# Fitting an antibody to an acidic loop and an aromatic patch

This site on the DUF4926 domain-containing protein from Pseudomonadota posed a mixed chemical problem. An acidic, polar loop lay near strands bearing aliphatic and aromatic side chains, so the binder, an antibody Fv, had to cover nonpolar surface while finding partners for polar groups taken out of water.

Target sequence: MLNINDVIKVSKNIQDNMRAGDLGTVVHIFDQNPPVYEIEFTDNEGHTLTTVPLQKEDMSLYWVASTKKYSN

Starting Fv: VH: EVQLQQSGPGLVKPSQTLSLTCAISGDSVSNSRRAWNWIRQSPSRGLEWLGRTYYSSSWSNDYAVSVKSRITINPDTSKNQFSLQLNSVTPEDTAVYYCARTLTIVAVPEANFAFGVWGQGTMVTVSS VL: QAVVTQPASVSGSPGQSITISCTGTSSDVFAYDVVSWYQQHPGKAPKLIIYEVSKRPSGISYRFSGSKSGNTASLTISGLQAEDEANYYCSSFYGELSFGGGTKVTVL

Predicted structure:
């Protein structure tokens, strides 16, 4: 299960502007079964480009907010 | 345009505290998408990351293991600055000190490690 | 102990391409894409030229490119120009952020 502020890497191409390897941040968790995560993508100045609801299978954990470490 | 302007003394005696300040224009030290870093450079050890301060729900600090027992980095929101204090200095602390702001690759400031904006540098000599 | 190593110097003639290596001292240093490159001219602060292995910040020439293969990150400068003469540093995150020792590029 992912947590707020965890950083994820998109596992596969979702759409033309959201490619495998793109990084996003968990900003909300919808109470569904299985959970749906709202992922924020930014430009390099910190402006929000988009937010997209994704399931865990569409992404991998990249940075763990609680430990401040990259995921193995 | 974001600029980082450093200030502080260039000569510090051994066993004293090195104190530097980095003034920010064009951004806020409390910007929750940025981390505010100190990095130093010496001929013998090259570039070394020293630590950072950032605001993510609350203020946090991370410090390099090599200086963790001696370093403090503080934000000053009223002056839009952040500072470096390094206690108990020795000649091995002689270096050019830089402040730097992270590039925002992701919205979580503590997960960004590229430095897009740098201060001008301050040469600090630790000598009697 | 150094986390990454770089050659001390690399040289090339104007118009040529050169490549600077940044090699991890442990086999897992580059398990993640946290690799940046900085250019530093004498007396100046470092300037970010590549981040996340291969991405260029706004305003950085396409002549600068980055890549990673195995335990080595690389910076390539194509169309070498006199202004490219500088020191170049890679950075990585391996438990903590660290920088390579730097590579002096000389334009012949």
């Amino acid at each position: 299960m992912l947590n707020i502020n965890d950083v994820i890497k998109v596992s596969k191409n979702i759409q033309d502007n959201m490619r495998a390897g793109d990084l996003g941040t968990v900003v909300h968790i919808f109470d569904q079964n299985p959970p749906v995560y709202e992922i924020e993508f930014t430009d390099n100045e910190g402006h929000t480009l988009t937010t997209v609801p994704l399931q865990k299978e569409d992404m991998s954990l990249y940075w763990v907010a609680s430990t401040k470490k990259y995921s193995n | 345009e974001v600029q980082l302007q450093q200030s502080g003394p260039g000569l510090v005696k051994p066993s004293q505290t090195l104190s530097l300040t980095c003034a920010i224009s064009g951004d806020s030290v409390s910007n929750s998408r940025r981390a505010w870093n100190w990095i130093r450079q010496s001929p013998s050890r090259g570039l070394e990351w020293l630590g950072r301060t950032y605001y993510s729900s609350s203020w946090s600090n991370d410090y390099a293991v090599s200086v963790k027992s001696r370093i403090t980095i503080n934000p000053d929101t009223s002056k839009n600055q952040f500072s470096l204090q390094l206690n108990s200095v020795t000649p091995e602390d002689t270096a050019v000190y830089y402040c730097a702001r992270t590039l925002t690759i992701v919205a979580v400031p503590e997960a960004n490690f590229a430095f897009g904006v740098w201060g001008q540098g301050t040469m600090v000599t630790v000598s009697s | 102990q150094a986390v990454v190593t770089q050659p001390a110097s690399v040289s090339g003639s104007p118009g040529q391409s050169i490549t600077i290596s940044c090699t991890g001292t442990s086999s897992d240093v580059f398990a993640y894409d946290v690799v940046s490159w900085y250019q530093q001219h004498p007396g100046k602060a470092p300037k970010l030229i590549i981040y996340e292995v291969s991405k260029r910040p706004s305003g950085i020439s396409y002549r600068f490119s980055g890549s990673k293969s195995g335990n080595t990150a690389s910076l390539t400068i194509s169309g070498l120009q006199a202004e490219d003469e500088a020191n170049y540093y890679c950075s990585s995150f391996y438990g903590e952020l660290s920088f390579g020792g730097g590579t002096k590029v000389t334009v012949l």

All structures and binding effects were computed, and none was measured. Numbering is sequential along each chain. Antibody residues carry the label VH or VL, and unlabelled residues belong to the target.

At the start, VH Arg33 formed a salt bridge with Glu40, while VH Arg34 and VH Arg101 paired with Glu45. CDR-H3 ran from Asn44 across Val7 and Leu23 to Trp63, and VL residues gathered around Tyr70. Each variant was made from, and compared with, the template, meaning the best design so far.

## CDR-H3 from the acidic loop to the strands

Predicted binding for VH T104A + VH F113Y was stronger than for the starting design. VH Thr104 had made a backbone hydrogen bond with Asn44 and rested against Gly46. Alanine bonded to the backbones of both and packed against Glu45. VH Tyr113 only grazed Tyr70, whereas phenylalanine had covered Trp63 and Tyr70.

Elsewhere, the VH Ile105 backbone bonded to Thr42, VH Ala107 met Thr25, and VL Tyr51 bonded to Asn44. The smaller side chain at VH 104 may have let the loops settle together, although the mutations were not tested separately. This variant became the template.

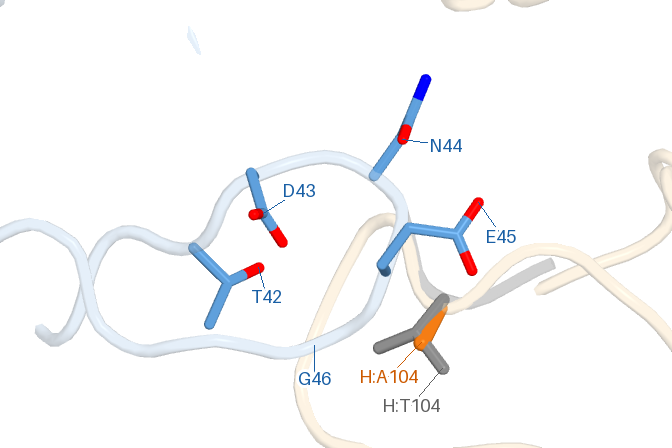
VH T104A is shown with the old side chain in gray, the new one in orange, and target residues Thr42 to Gly46 in blue. Here and below, any dashes link polar atoms that lie close in one sampled model; only those that persist from model to model count as bonds in the text.

Against this new baseline, VH V106K + VL A31S sharply lowered predicted affinity. VH Val106 had packed against Val7 and Leu23, and the VL Ala31 backbone had bonded to Asn72. The variant could not be placed reliably, so its contacts were unknown. Putting a charged lysine against nonpolar surface was a plausible cost. Neither mutation was kept.

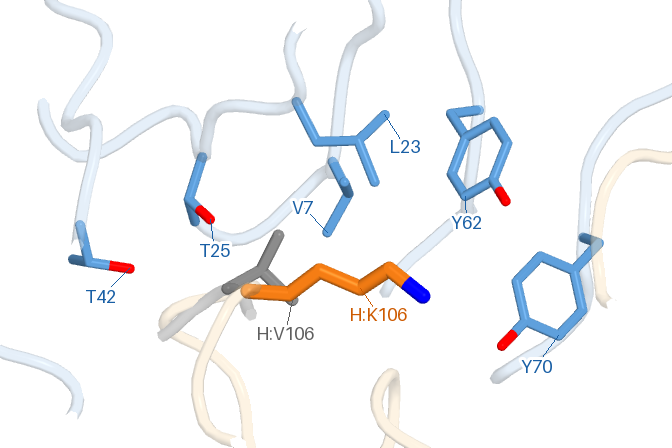
VH V106K is shown near target Val7, Leu23 and Thr25.

The VH Y113F + VL A31S variant was predicted to bind about as well as the template, which stayed in place. The restored phenylalanine regained packing against Trp63 and Tyr70, while VL Ser31 lost the bond to Asn72 and VL Tyr32 stopped packing there. Unless these effects cancelled, the result suggested that VH T104A had supplied most of the earlier gain.

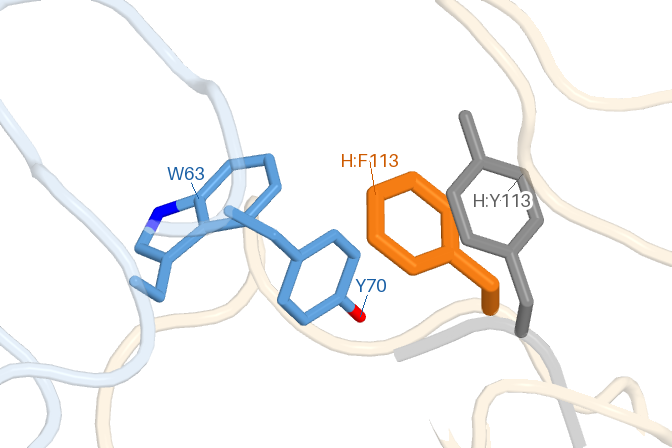
VH Y113F is shown with target Trp63 and Tyr70.

Modelled binding for VH Y54W + VH L103R was far weaker than for the template. VH Tyr54 had only brushed Lys68, and VH Leu103 had lain at the edge of Asn44 and Glu45. Arginine near an acidic loop might look attractive, but no dependable structure emerged, and those light contacts did not explain the loss. The pair was dropped.

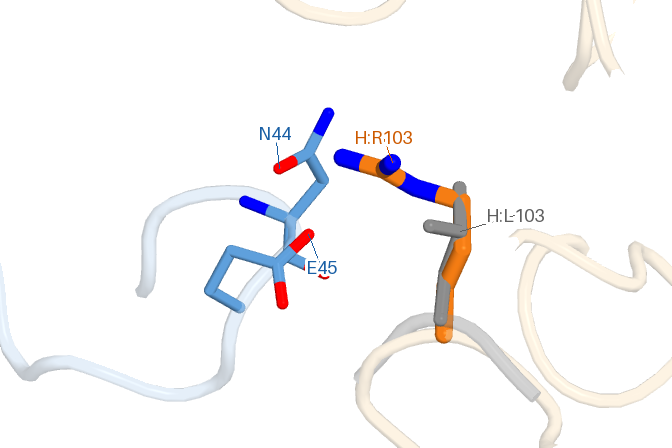
VH L103R is overlaid on the template's pose beside target Asn44 and Glu45.

Relative to the template, VH I105R + VH V106Y left predicted affinity about level and was not adopted. Arginine kept the backbone bond to Thr42, also bonded to that residue's backbone, and packed against Asn44. Tyrosine covered Val7 and Leu23 as valine had. Gains elsewhere, including a VL Asp33 backbone bond to Tyr62, may have been offset as VH Arg34 lost its packing and hydrogen bond with Glu45 and VL Tyr51 lost its bond to Asn44.

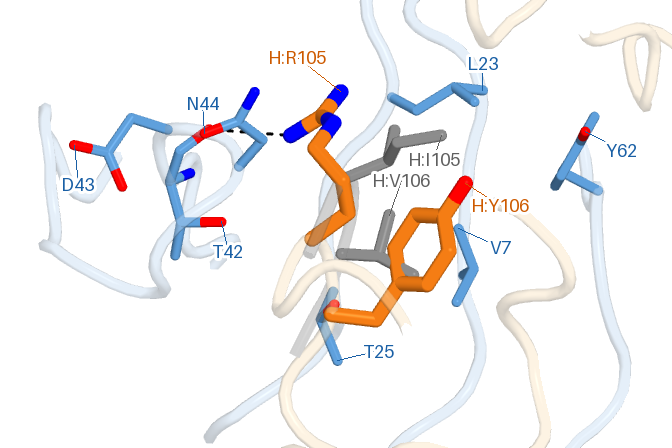
VH I105R + VH V106Y is shown with target Val7, Leu23, Thr42 and Asn44.

With VH L103K + VL Y32V, the Fv was expected to bind far worse, and the template stood. VL Tyr32 had spread over Tyr70, Ser71 and Asn72, a span that valine would struggle to cover. A positive charge at VH 103 had also accompanied a large loss again. With no trustworthy model of the complex, either mutation could have been responsible.

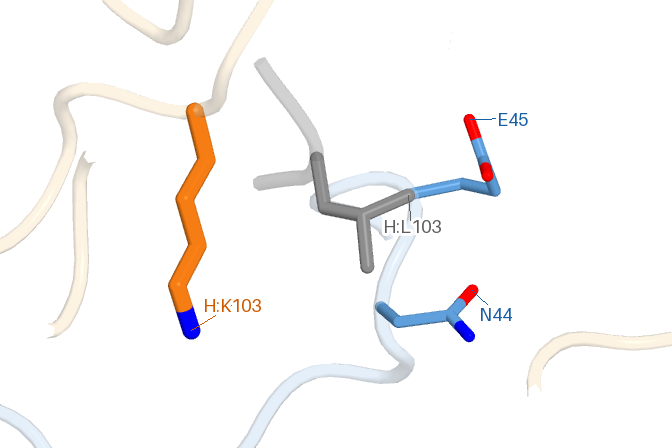
VH L103K is superimposed on the template's pose near target Asn44 and Glu45.

Computed binding for VH V106T + VL F93Y was stronger than for the template. Threonine, similar in shape to valine, still lay against Val7 and Leu23, and VL Tyr93 still packed against Tyr70. VH Ile105 gained contact with Asn44 and VH Val108 with Val7, while VL Ala31 lost its bond to Asn72. Neither new hydroxyl showed a hydrogen bond to the target, so the benefit may have come from subtle repacking. Both mutations were carried forward.

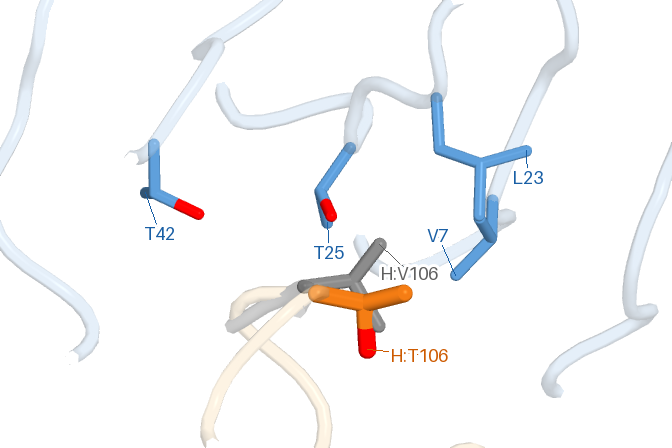
VH V106T is shown among target Val7, Leu23, Thr25 and Thr42.

## Around Asn44 and Trp63

From that baseline, VH I105Q + VH A111L greatly reduced predicted affinity and was discarded. Glutamine kept the packing against Asn44 and made a backbone bond to Thr42. VH Ala111 had touched Trp63 and bonded through its backbone to Tyr70. Leucine reached Val7, Tyr62, Trp63 and Tyr70 but lacked that bond, and VH Thr106 lost Val7 while VH Tyr113 lost Tyr70. The larger side chain may have gained its contacts by displacing its neighbours.

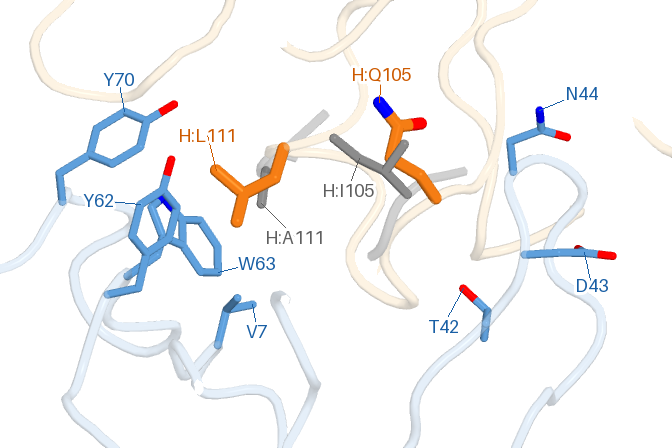
VH I105Q + VH A111L is shown with target Val7, Asn44, Trp63 and Tyr70.

The VH L103V + VH A104W variant was predicted to bind much more weakly and was set aside. VH Val103 made no lasting contact, where leucine had made slight ones. Tryptophan bonded to Thr42 and lay across Thr42, Asn44 and Gly46, but alanine's backbone pairing with Asn44 and Gly46 disappeared, as did the salt bridge from VH Arg101 to Glu45. The indole ring probably held the loops apart.

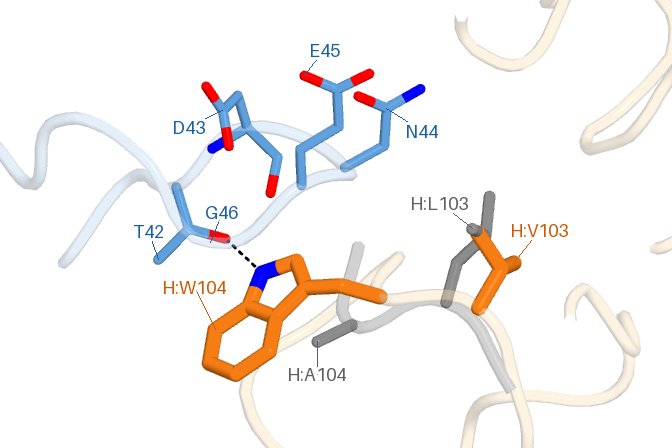
VH L103V + VH A104W is shown along target residues Thr42 to Gly46.

Predicted binding for VH A104D + VL A31L fell far below that of the template, which was retained. VH Ala104 had sat against the acidic loop, whereas VL Ala31 had only skimmed Asn72. The variant's placement was uncertain, but an aspartate close to Asp43 and Glu45 would likely face repulsion as well as the cost of shedding water.

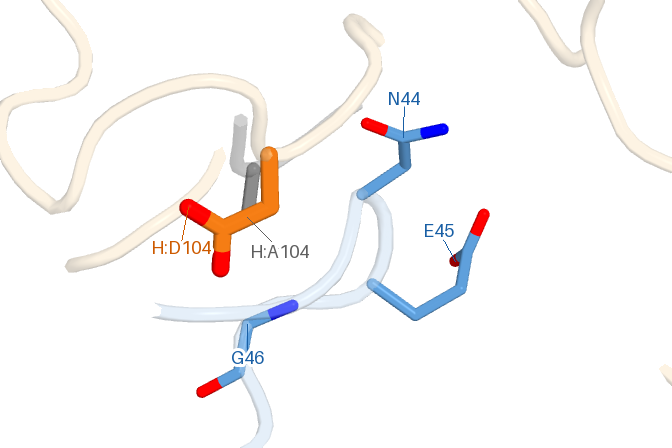
VH A104D is shown beside target Asn44, Glu45 and Gly46.

Compared with the template, VH A104L + VH V108Y cut modelled affinity steeply and was not kept. Leucine held none of alanine's loop contacts, and the links from VH Arg33 to Gly46 and from VH Arg101 to Glu45 were lost. VH Val108 had touched Asn5, Val7 and Trp63, but tyrosine retained only Trp63. At both positions a larger residue engaged less of the target, suggesting a poor fit.

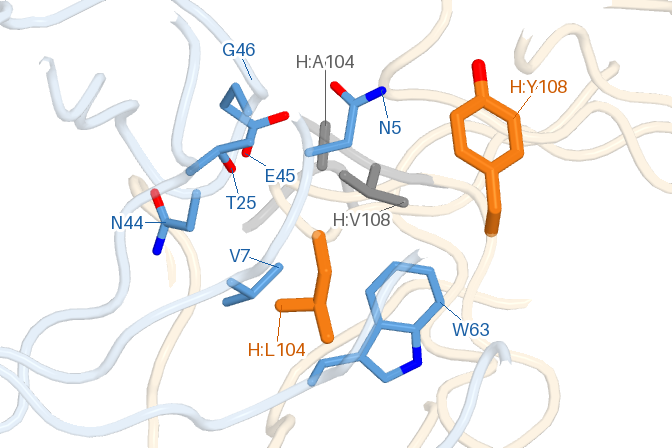
VH A104L + VH V108Y is shown with target Asn5, Val7, Asn44, Glu45 and Trp63.

With VH A111F + VL Y51I, the Fv was expected to bind far worse, leaving the template unchanged. Phenylalanine spread over Val7, Leu23, Tyr62, Trp63 and Tyr70 but, like leucine before it, gave up the backbone bond to Tyr70. VH Val108 lost Val7 and VH Tyr113 lost Tyr70, again suggesting crowding. VL Ile51 also lacked tyrosine's hydrogen bond to Asn44 and scarcely reached it, which offered another explanation.

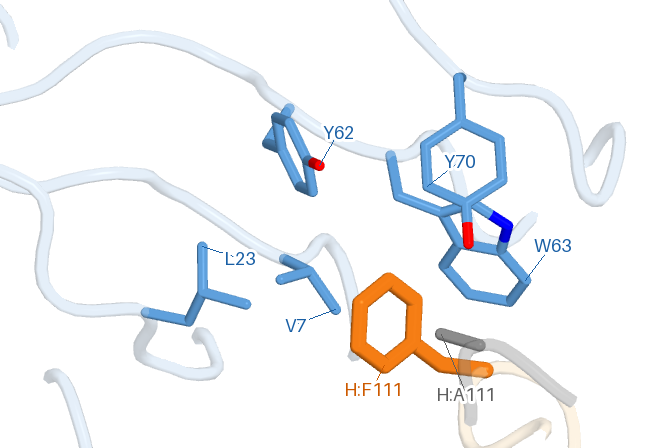
VH A111F is shown among target Val7, Leu23, Tyr62, Trp63 and Tyr70.

Computed binding for VH S60Y + VH V108T was much weaker than for the template, and the pair was dropped. VH Ser60 had made only glancing contact with Lys68, while VH Val108 had nestled against Asn5, Val7 and Trp63. No reliable complex was obtained. A hydroxyl in that largely nonpolar spot may have been costly, but so may the added bulk at VH 60.

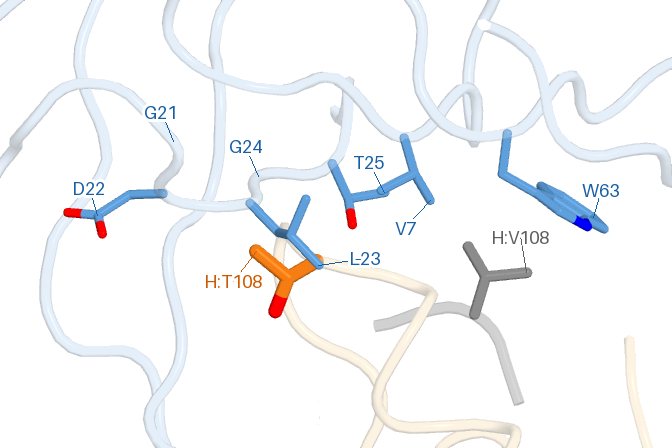
VH V108T is overlaid on the template's pose near target Val7, Leu23 and Trp63.

## The target's C-terminal end and Glu45

With the template as the baseline, VL A31M + VL G95E raised predicted affinity. Methionine packed against Asn72, which alanine had hardly reached, so its longer, flexible side chain may have helped. Neither glycine nor glutamate at VL 95 made a stable target contact, leaving that mutation's role unexplained. Both entered the template.

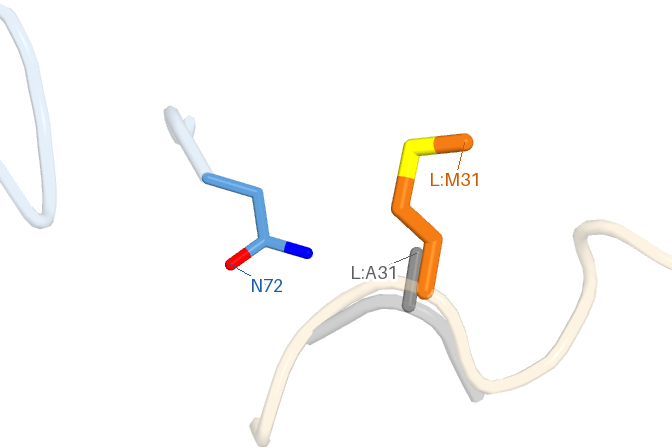
VL A31M is shown with target Asn72.

The VH R34F + VH A104V variant was predicted to bind better still and became the template. Phenylalanine kept arginine's packing against Glu45 without its salt bridge or hydrogen bond. Valine preserved backbone bonding to Asn44, gave up the bonds to Thr42 and Gly46, and packed along Asn44, Glu45 and Gly46.

VH Arg33 gained packing against Gly46, and VH Leu103 replaced VH Ile105 against Asn44. Valine seemed compact enough to add contact without breaking the pairing with Asn44, and VH Arg101 remained to balance the charge of Glu45.

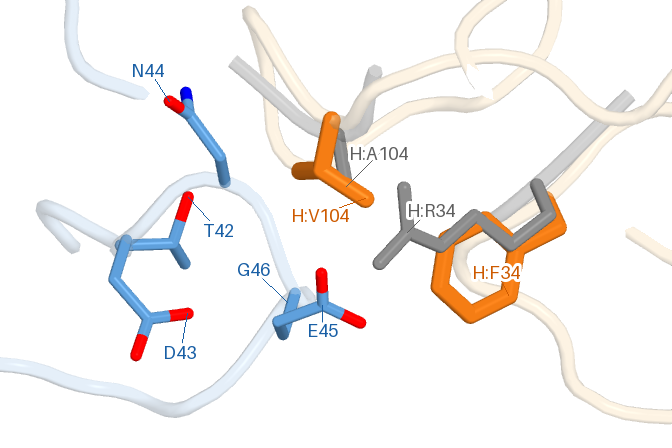
VH R34F + VH A104V is shown along target residues Thr42 to Gly46.

Modelled binding for VH F34R + VL V34L was weaker than for the template, so neither mutation was kept. Arginine exchanged phenylalanine's packing against Glu45 for a salt bridge, VL Leu34 touched Tyr70 as valine had, and VH Thr106 gained contact with Leu23. An exposed salt bridge may have been worth less than the ring's packing, although the larger VL residue could also have caused the decline.

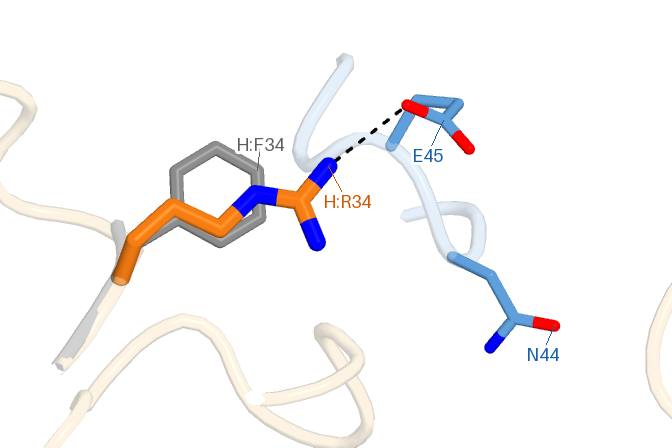
VH F34R is shown beside target Asn44 and Glu45.

## The whole interface

The best design carried VH R34F + T104V + V106T + F113Y and VL A31M + F93Y + G95E. It was predicted to bind far better than the starting Fv, with a confidently modelled interface.

Final Fv: VH: EVQLQQSGPGLVKPSQTLSLTCAISGDSVSNSRFAWNWIRQSPSRGLEWLGRTYYSSSWSNDYAVSVKSRITINPDTSKNQFSLQLNSVTPEDTAVYYCARTLVITAVPEANYAFGVWGQGTMVTVSS VL: QAVVTQPASVSGSPGQSITISCTGTSSDVFMYDVVSWYQQHPGKAPKLIIYEVSKRPSGISYRFSGSKSGNTASLTISGLQAEDEANYYCSSYYEELSFGGGTKVTVL

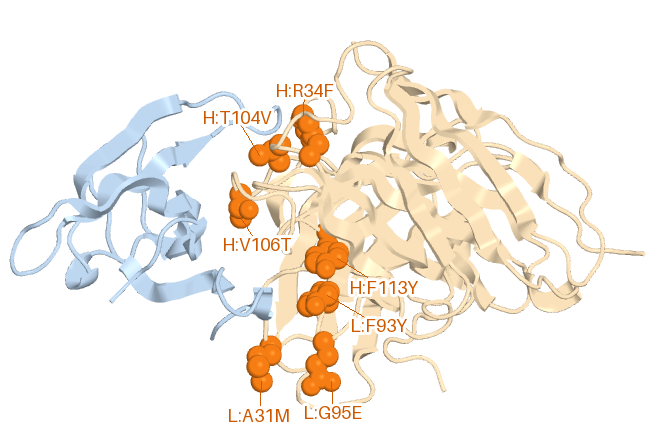
The final complex is shown with the target in pale blue, the Fv in pale orange, and side chains that differ from the start as orange spheres.

At the acidic loop, the predictions favored a compact, nonpolar residue at VH 104, alanine or valine, whose backbone could pair with Asn44. VH Arg33 and VH Arg101, never varied, supplied the charges facing Glu40 and Glu45. VH 34 accommodated an aromatic ring, and VL Tyr51 offered Asn44 a hydrogen bond.

Over Val7 and Trp63, they favored modest side chains: threonine at VH 106 (where valine and tyrosine also fitted), valine at VH 108 and alanine at VH 111. Tyr70 was surrounded by aromatic rings at VH 113, VL 32 and VL 93, together with VL Val34. VL Met31 reached Asn72, and VL Asp33 paired with Lys9.

Because mutations came in pairs, the features to avoid remained inferences: positive charge at VH 103 or VH 106, an acidic or large residue at VH 104, bulk at VH 111, and a larger or more polar residue at VH 108. Extra side-chain contacts did not improve predicted binding when they came at the expense of the backbone bonds to Asn44 or Tyr70.